Researcher: The target is a protein annotated as a sensor of an ECF-type sigma factor, possibly just one domain of it. Its sequence is: MNNFVKYIILTLLIVAGAKAYSQPPASFRNSKGNFSPYKKIETARENYIDRQLDLSDDESAKFWPLYRQYSQEINSVRKLKRQNMLNNRSKDQIDKDLLYDQQLVDIKRKYTQEFSKILPQAKVNLVFRSESEFRDELIKIYRERGTPD

The starting design is a 74-residue minibinder: MKKITAQTFDRILREEYEEAGDEEITEEAYNYIFDQFYDELSQFLEDQREEVREIVRFLFSLMKSDELAAALAA

Modelled complex:
């Protein structure tokens, strides 16, 4: 009986785990309309960019799916770059780092062309500038919190 | 004199990730902070390591709260 109950519980956990694995982990929803911790920062970054770009409804509907594709491609290469930077034993660490930097430039060039099909050039430039400014803004907020009167 | 290395930043990040101890703070959150902030935080010097640690701790705290949207809306 005890072993039989163990097998039933284990089977239920395996089925639940398999269903969880088949669902996309990049879902933008969670229990209270809050995103997972990773997605909270991603949502804040997207909201910051959105405020800077001042997109029309038509521009917004076309831009955001494309931007998320761009972000996925960039993040895949950044992961490889991180793994390489942390591998002190790699004989080709410098050559790989240059390869990944070239790949990041190529992705940016590809999506600059795609963004230009739906946005004015000034807004396309703001996309990339706003990404850098978002990171700077978070660091500034930290410094302002840490400054009592 | 010397800027923080990737290894030093990774160690700081790992330590603060482990200290967070929150089930909502996942390896994806760790990877995100490294990938998005290394270029900026690597400009700090080695003797500023504790400032970098405090910024990383702050970033993890933002991931756990709803204050991020409010802070950026101001």
């Amino acid at each position: 009986m005890n072993n039989f109950v163990k097998y039933i519980i284990l089977t239920l956990l395996i089925v639940a785990g398999a269903k969880a694995y088949s669902q996309p982990p990049a879902s933008f929803r969670n229990s209270k309309g809050n995103f997972s911790p990773y997605k909270k920062i991603e949502t804040a970054r997207e909201n910051y960019i959105d405020r800077q770009l001042d997109l029309s409804d038509d521009e917004s509907a076309k831009f955001w799916p494309l931007y998320r594709q761009y972000s996925q491609e960039i993040n895949s290469v950044r992961k490889l770059k991180r793994q390489n930077m942390l591998n002190n034993r790699s004989k080709d660490q410098i050559d790989k780092d240059l390869l990944y930097d070239q790949q990041l430039v190529d992705i940016k060039r590809k999506y600059t062309q795609e963004f230009s099909k739906i946005l004015p050039q000034a807004k396309v430039n703001l996309v990339f500038r706003s990404e850098s400014e978002f990171r700077d803004e978070l660091i500034k907020i930290y410094r302002e919190r840490g400054t009592p009167d | 004199m010397k800027k923080i290395t990737a290894q030093t930043f990774d160690r700081i990040l790992r330590e603060e990730y482990e200290e967070a101890g929150d089930e909502e703070i996942t390896e994806e959150a760790y990877n995100y902070i490294f990938d998005q902030f290394y270029d900026e935080l690597s400009q700090f010097l080695e003797d500023q390591r504790e400032e970098v640690r405090e910024i990383v701790r702050f970033l993890f705290s933002l991931m756990k709260s709803d204050e991020l949207a409010a802070a950026l809306a101001a």

Where does it sit?

Modeller: On a mostly helical site. Binder helix 1 meets target M85, L86 and N88, helix 2 runs past target I41, R78, R82 and R135, and helices 3 and 4 lie against target L138, I141 and Y142. Every structure and binding change here comes from computation, not measurement.

Researcher: The first trial pairs Q36E with L59I. Binder Q36 hydrogen-bonds to target N75, R78 and R135, and binder L59 rests on target L138. How would binding shift?

Modeller: It would probably stay about the same, so neither is kept. E36 forms salt bridges with target R78 and R135, but I59 only grazes target I41, and binder E51 loses its salt bridge. Gains and losses may cancel.

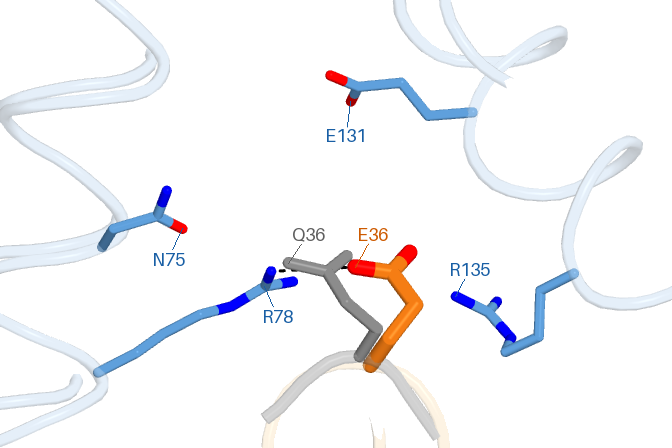
Q36E beside target N75, R78 and R135, with the old side chain gray, the new one orange and target residues blue. The close-ups each come from a single predicted structure, whose polar contacts are dashed; the text counts only contacts that most of the models share.

Researcher: Binder L68, in helix 4, brushes target I41, A44 and L138. In which direction does L68E push binding?

Modeller: Hardly anywhere, by prediction, and it is not adopted. E68 finds no steady partner, while the binder shifts and gains contacts with target R135, I139 and R143, which may compensate.

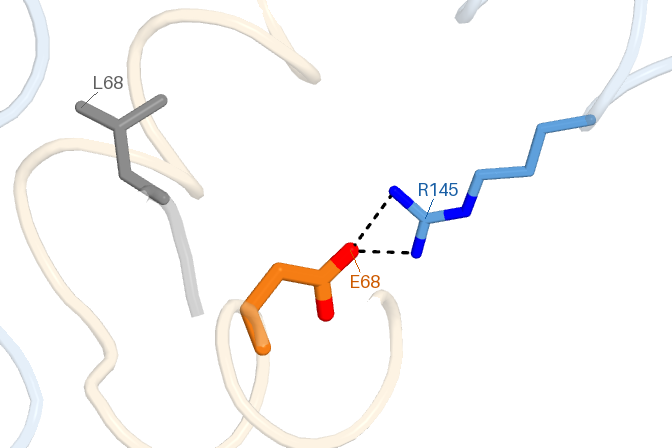
L68E in superimposed models, with target R145.

Researcher: Binder E51, in helix 3, forms a salt bridge with target R143. Does E51Q gain or lose affinity?

Modeller: Neither; predicted affinity is about level, so E51 stays. Neutral Q51 gives up the bridge and just skims target Y142, suggesting that this charge pair contributes little.

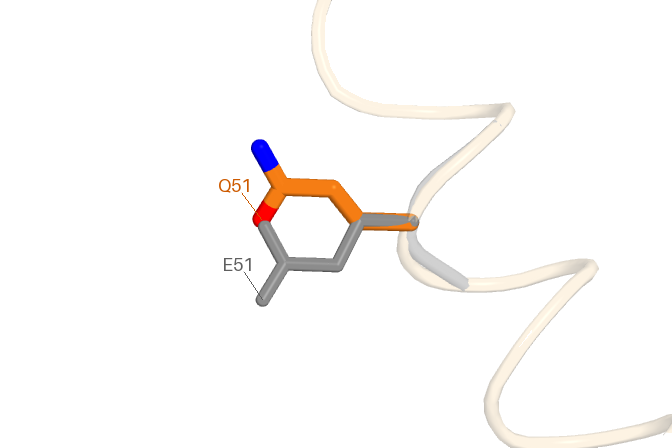
E51Q in superimposed models, with no target residue near enough to draw.

Researcher: Binder Y32 lies against target Y38, I41 and E42, and binder F58 against target I141 and Y142. Are Y32R and F58A together bad news for binding?

Modeller: Yes, very bad news in the prediction, and both are dropped. The variant has no reliable placement on the target. Removing two aromatic rings probably strips away important packing, though the blame cannot be divided.

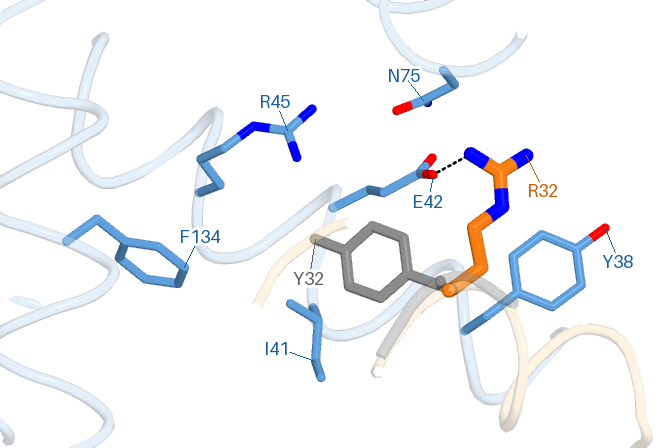
Y32R with target Y38, I41 and E42.

Researcher: Binder S65, in the loop before helix 4, lightly touches target K40. Is S65T expected to increase affinity?

Modeller: Yes, an increase is expected, and this becomes the running best. T65 touches target K40 just as lightly, so the contacts offer no explanation. Threonine's branched side chain might steady the loop.

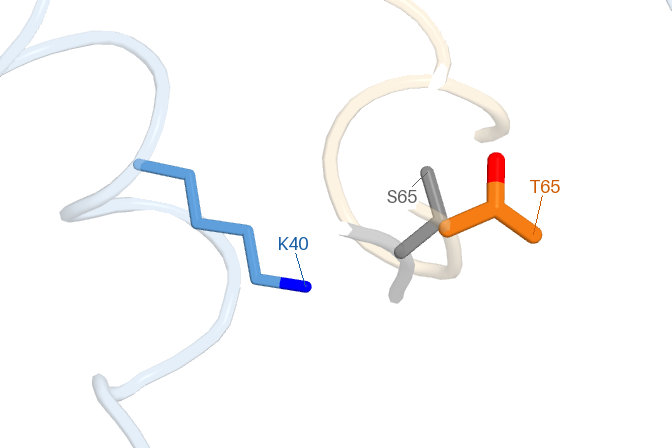
S65T next to target K40.

Researcher: In this running best, binder L72 in helix 4 leans on target I9. How would you categorise L72A?

Modeller: As affinity-reducing in the model, so leucine stays. A72 has no consistent target contact, probably because a methyl group reaches too little nonpolar surface. Leucine's partner varies between models, so the exact contact is uncertain.

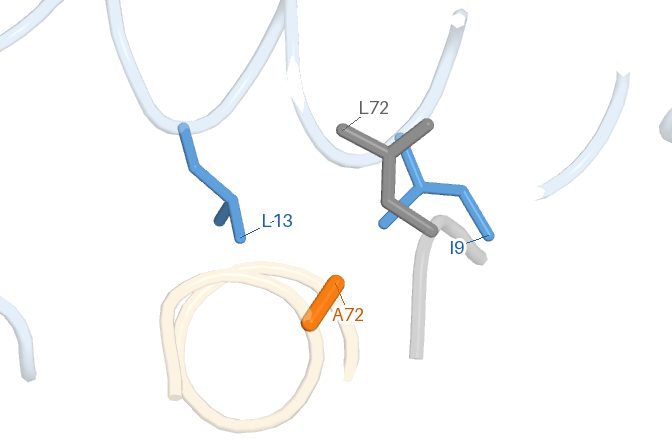
L72A in superimposed models, with target I9 and L13.

Researcher: Binder F58, in helix 3, now sits against target Y142 and P148. What would F58I do to binding?

Modeller: It would likely weaken it, and F58 is retained. I58 meets target Y142 and R145, but the binder moves, and helix 2 loses contacts with target E42, N75 and R82. A flat ring seems to seat the binder better than a branched aliphatic chain.

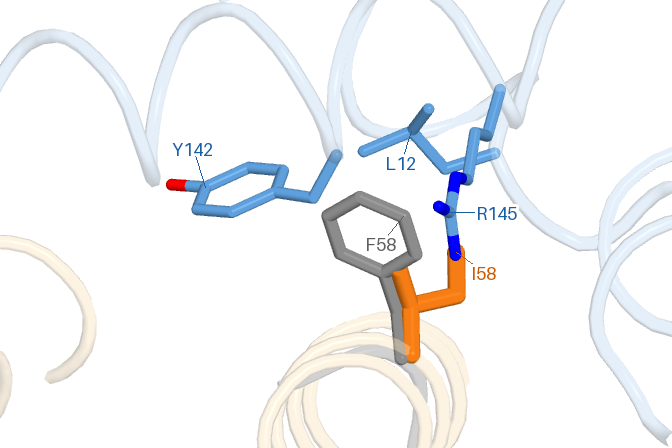
F58I in superimposed models, with target Y142 and R145.

Researcher: Binder D10, in helix 1, contacts target L86, and binder K64, ending helix 3, grazes target K40. Which way do D10L and K64R together push binding?

Modeller: Steeply downward, by prediction, and both are discarded. Each new residue keeps its predecessor's partner, yet the binder shifts. Its A6 and Q7 lose target M85, and its F34 loses target L86. That loosening may explain the drop, but neither replacement is tested alone.

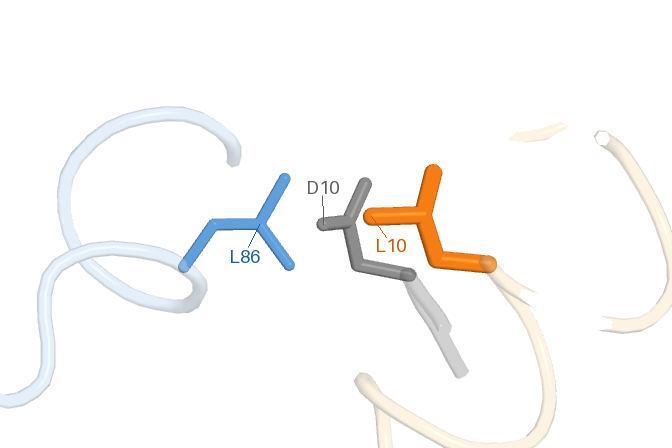
D10L against target L86.

Researcher: Binder E54, in helix 3, lies against target Y142 and hydrogen-bonds to it. Tell me whether E54G gains or loses affinity.

Modeller: It gains predicted affinity and becomes the running best. G54 hardly reaches target Y142, while binder M63 gains a backbone hydrogen bond to target K40. Glycine usually destabilises helices, so this is surprising; shedding the side chain may let helix 3 settle more favorably.

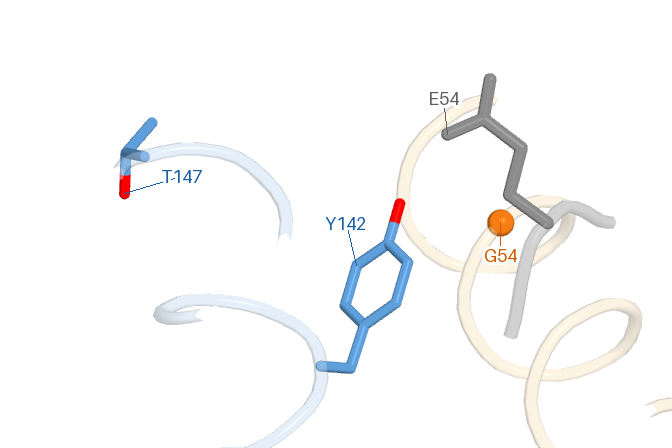
E54G with target Y142 and T147.

Researcher: Binder E24, in the loop before helix 2, skims target P37, and binder A71, in helix 4, rests on target I141. Is combining E24S with A71L bad news?

Modeller: No, the prediction is good news, and both join the running best. S24 still skims target P37, and L71 lies on target I141. Leucine could bury more of that nonpolar side chain, but the gain belongs to the pair.

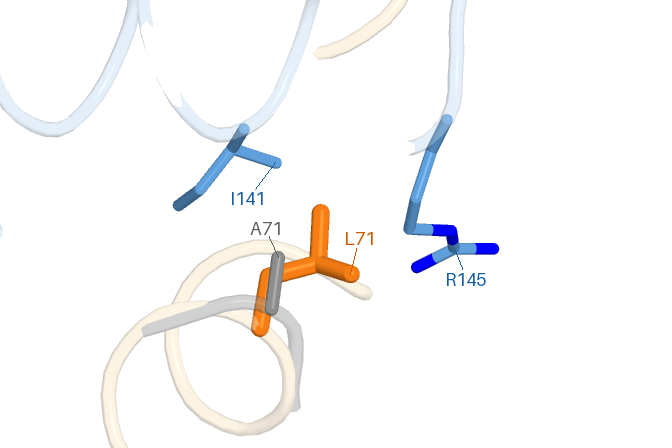
A71L with target I141 and R145.

Researcher: Binder L68 now nestles against target I41 and A44. Should we expect L68F to raise affinity?

Modeller: No, a decrease is expected, so L68 remains. F68 keeps target A44 and reaches F134 and L138, but leaves I41. The rigid ring may fit this space less well, despite having more neighbours.

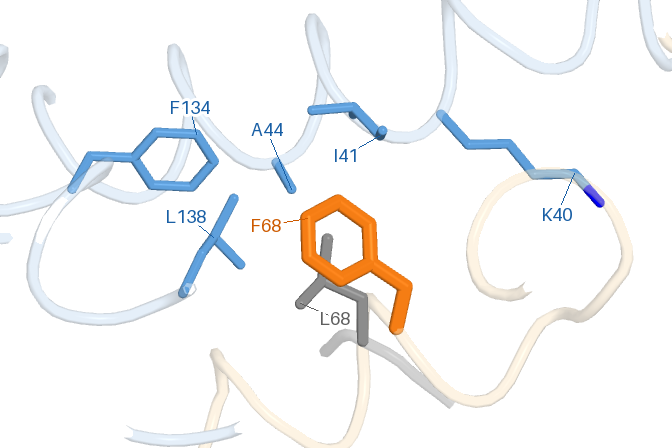
L68F among target I41, A44, F134 and L138.

Researcher: Binder E28, in helix 2, lies against target Y38. Is E28I affinity-enhancing, reducing or neutral?

Modeller: Strongly reducing, as computed, and it is rejected. No dependable binding arrangement emerges, and one lost contact hardly explains that. Glutamate near the start of a helix often stabilises it, so the cause may lie within the binder.

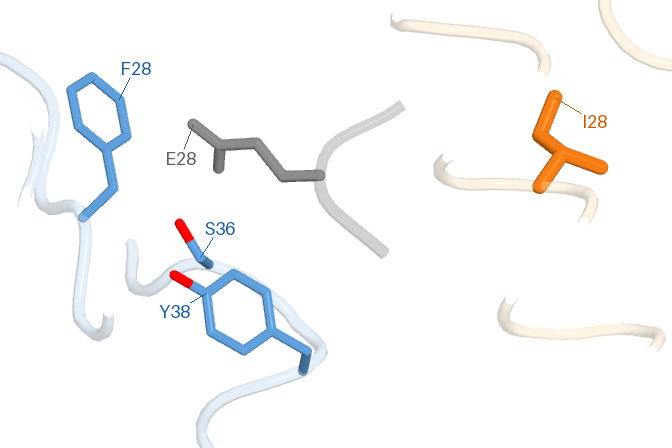
E28I superimposed on the earlier complex, with target F28, S36 and Y38.

Researcher: Binder T65 now has a backbone hydrogen bond to target K40, and binder L68 still contacts target I41 and A44. How would binding respond to T65A with L68A?

Modeller: It would likely weaken, so neither is carried forward. A65 only brushes target A16 and K40, A68 has no steady partner, and binder E40 and L71 lose their hold on target I139 and I141, respectively. This end of the binder seems to loosen, through either replacement or both.

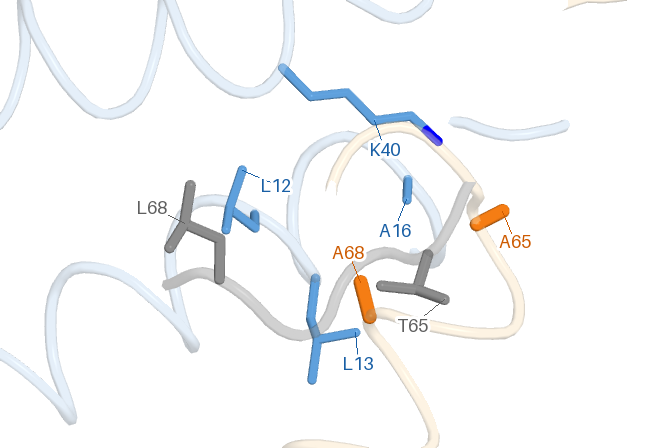
T65A and L68A in superimposed models, with target L13, A16 and K40.

Researcher: Binder S24 grazes target P37. Binder D35, in helix 2, sits against target R78 and R82, forming a salt bridge with R82. Where do S24W and D35Y together take binding?

Modeller: Far downward in the prediction, and both are dropped. W24 rests on target P37, and Y35 on target N75, R78 and K79. Binder D10 picks up a bridge to target R82, but binder N31, F34 and Q36 all lose contacts. Replacing a small acid between two arginines with a bulky ring is a plausible cause, though W24 may share the blame.

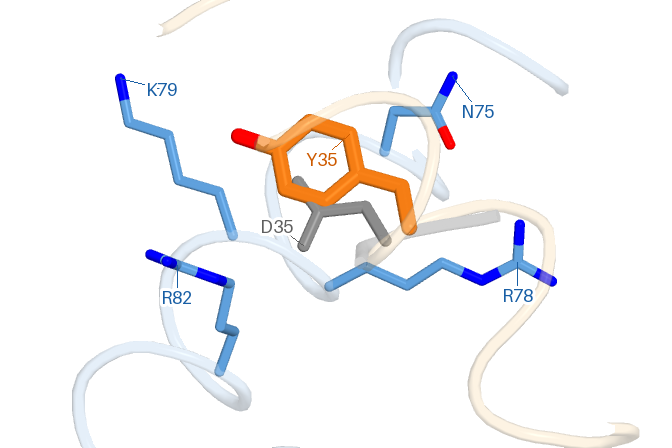
D35Y with target N75, R78, K79 and R82.

Researcher: Binder E51 still has its salt bridge to target R143. Does E51H gain affinity or lose it?

Modeller: It is predicted to lose affinity, so E51 stays. H51 gives up the bridge and leans on target Y142. Glutamine lost the bridge without a clear cost in an earlier design, so histidine's shape or poorer helix-forming tendency may be the problem.

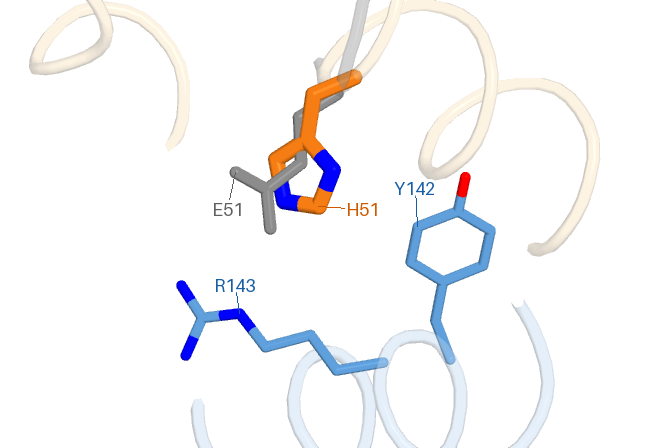
E51H with target Y142 and R143.

Researcher: Back to binder T65 and its backbone hydrogen bond to target K40. Is T65Q bad news?

Modeller: Yes, for predicted binding, and threonine is kept. Q65 loses the bond and only skims target K40. Since threonine also outdoes serine, its branching may hold the loop in a useful shape.

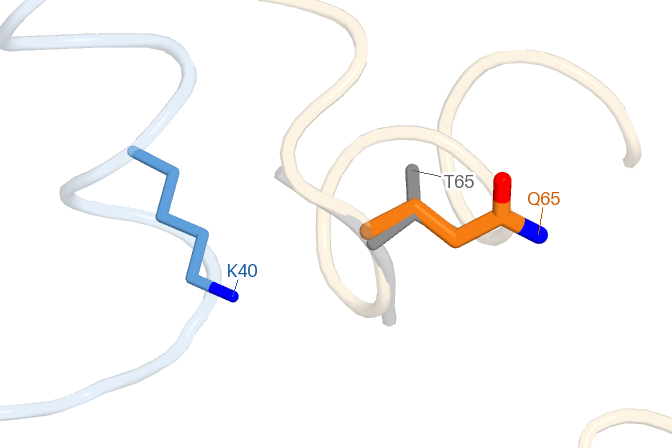
T65Q next to target K40.

Researcher: The binder's own Y38, in helix 2, rests on target M85. Is Y38V expected to improve affinity?

Modeller: No, a large decrease is expected, and tyrosine stays. The model finds no convincing way to dock this variant. Valine is shorter and less suited to a helix, so it may both uncover target M85 and unsettle helix 2.

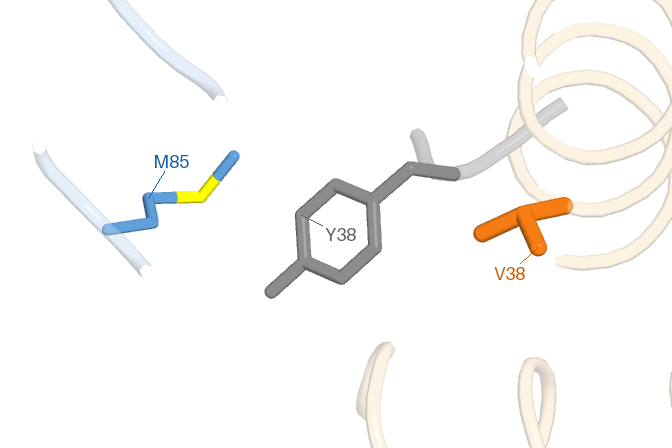
Y38V superimposed on the earlier complex, with target M85.

Researcher: Binder S24 makes only glancing contact with target P37. Which category does S24N fall into?

Modeller: Roughly affinity-neutral, as modelled, so serine remains. N24 touches target P37 just as faintly, suggesting that either small polar residue suits this edge of the interface.

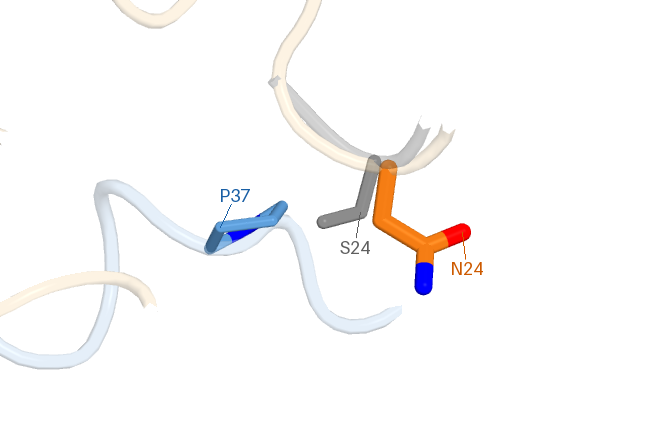
S24N next to target P37.

Researcher: Which design is best overall?

Modeller: The one carrying E24S, E54G, S65T and A71L. It has a confidently modelled interface and is predicted to bind far better than the start. Its sequence is: MKKITAQTFDRILREEYEEAGDESITEEAYNYIFDQFYDELSQFLEDQREEVRGIVRFLFSLMKTDELAALLAA

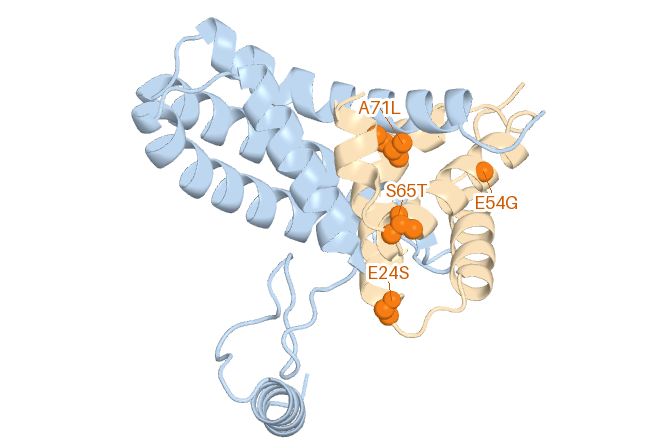
The final complex, with the target pale blue, the binder pale orange and side chains that differ from the start as orange spheres.

Researcher: So what does this target want from a binder?

Modeller: The predictions favor aromatic packing alongside polar partners for the target's arginines. In helix 2, binder Y32 covers target Y38, I41 and E42, binder F34 and Y38 meet target M85, and binder F37 lies on target R135 and L138. Binder N31, D35, Q36 and E40 engage target R78, R82 and R135, while helix 1 holds the edge at target M85, L86 and N88. Of these binder positions, only the tyrosine at 38 is tested alone; the rest are supported by contacts or paired replacements.

Further along, the predictions favor phenylalanine at binder 58 against target I141 and Y142, glycine over glutamate at 54, and threonine at 65 beside target K40. Leucines suit binder 68, 71 and 72, though glutamate at 68 is tolerated in the starting design and L71 arrives only with S24. Serine or asparagine serves at binder 24, and glutamate is favored over isoleucine at 28.

They argue against shrinking binder Y38, F58 or L72, and against rings at binder 51 or 68. Among paired changes, they disfavor D10L with K64R and S24W with D35Y. Extra contacts or salt bridges need not improve predicted binding when others are lost in exchange.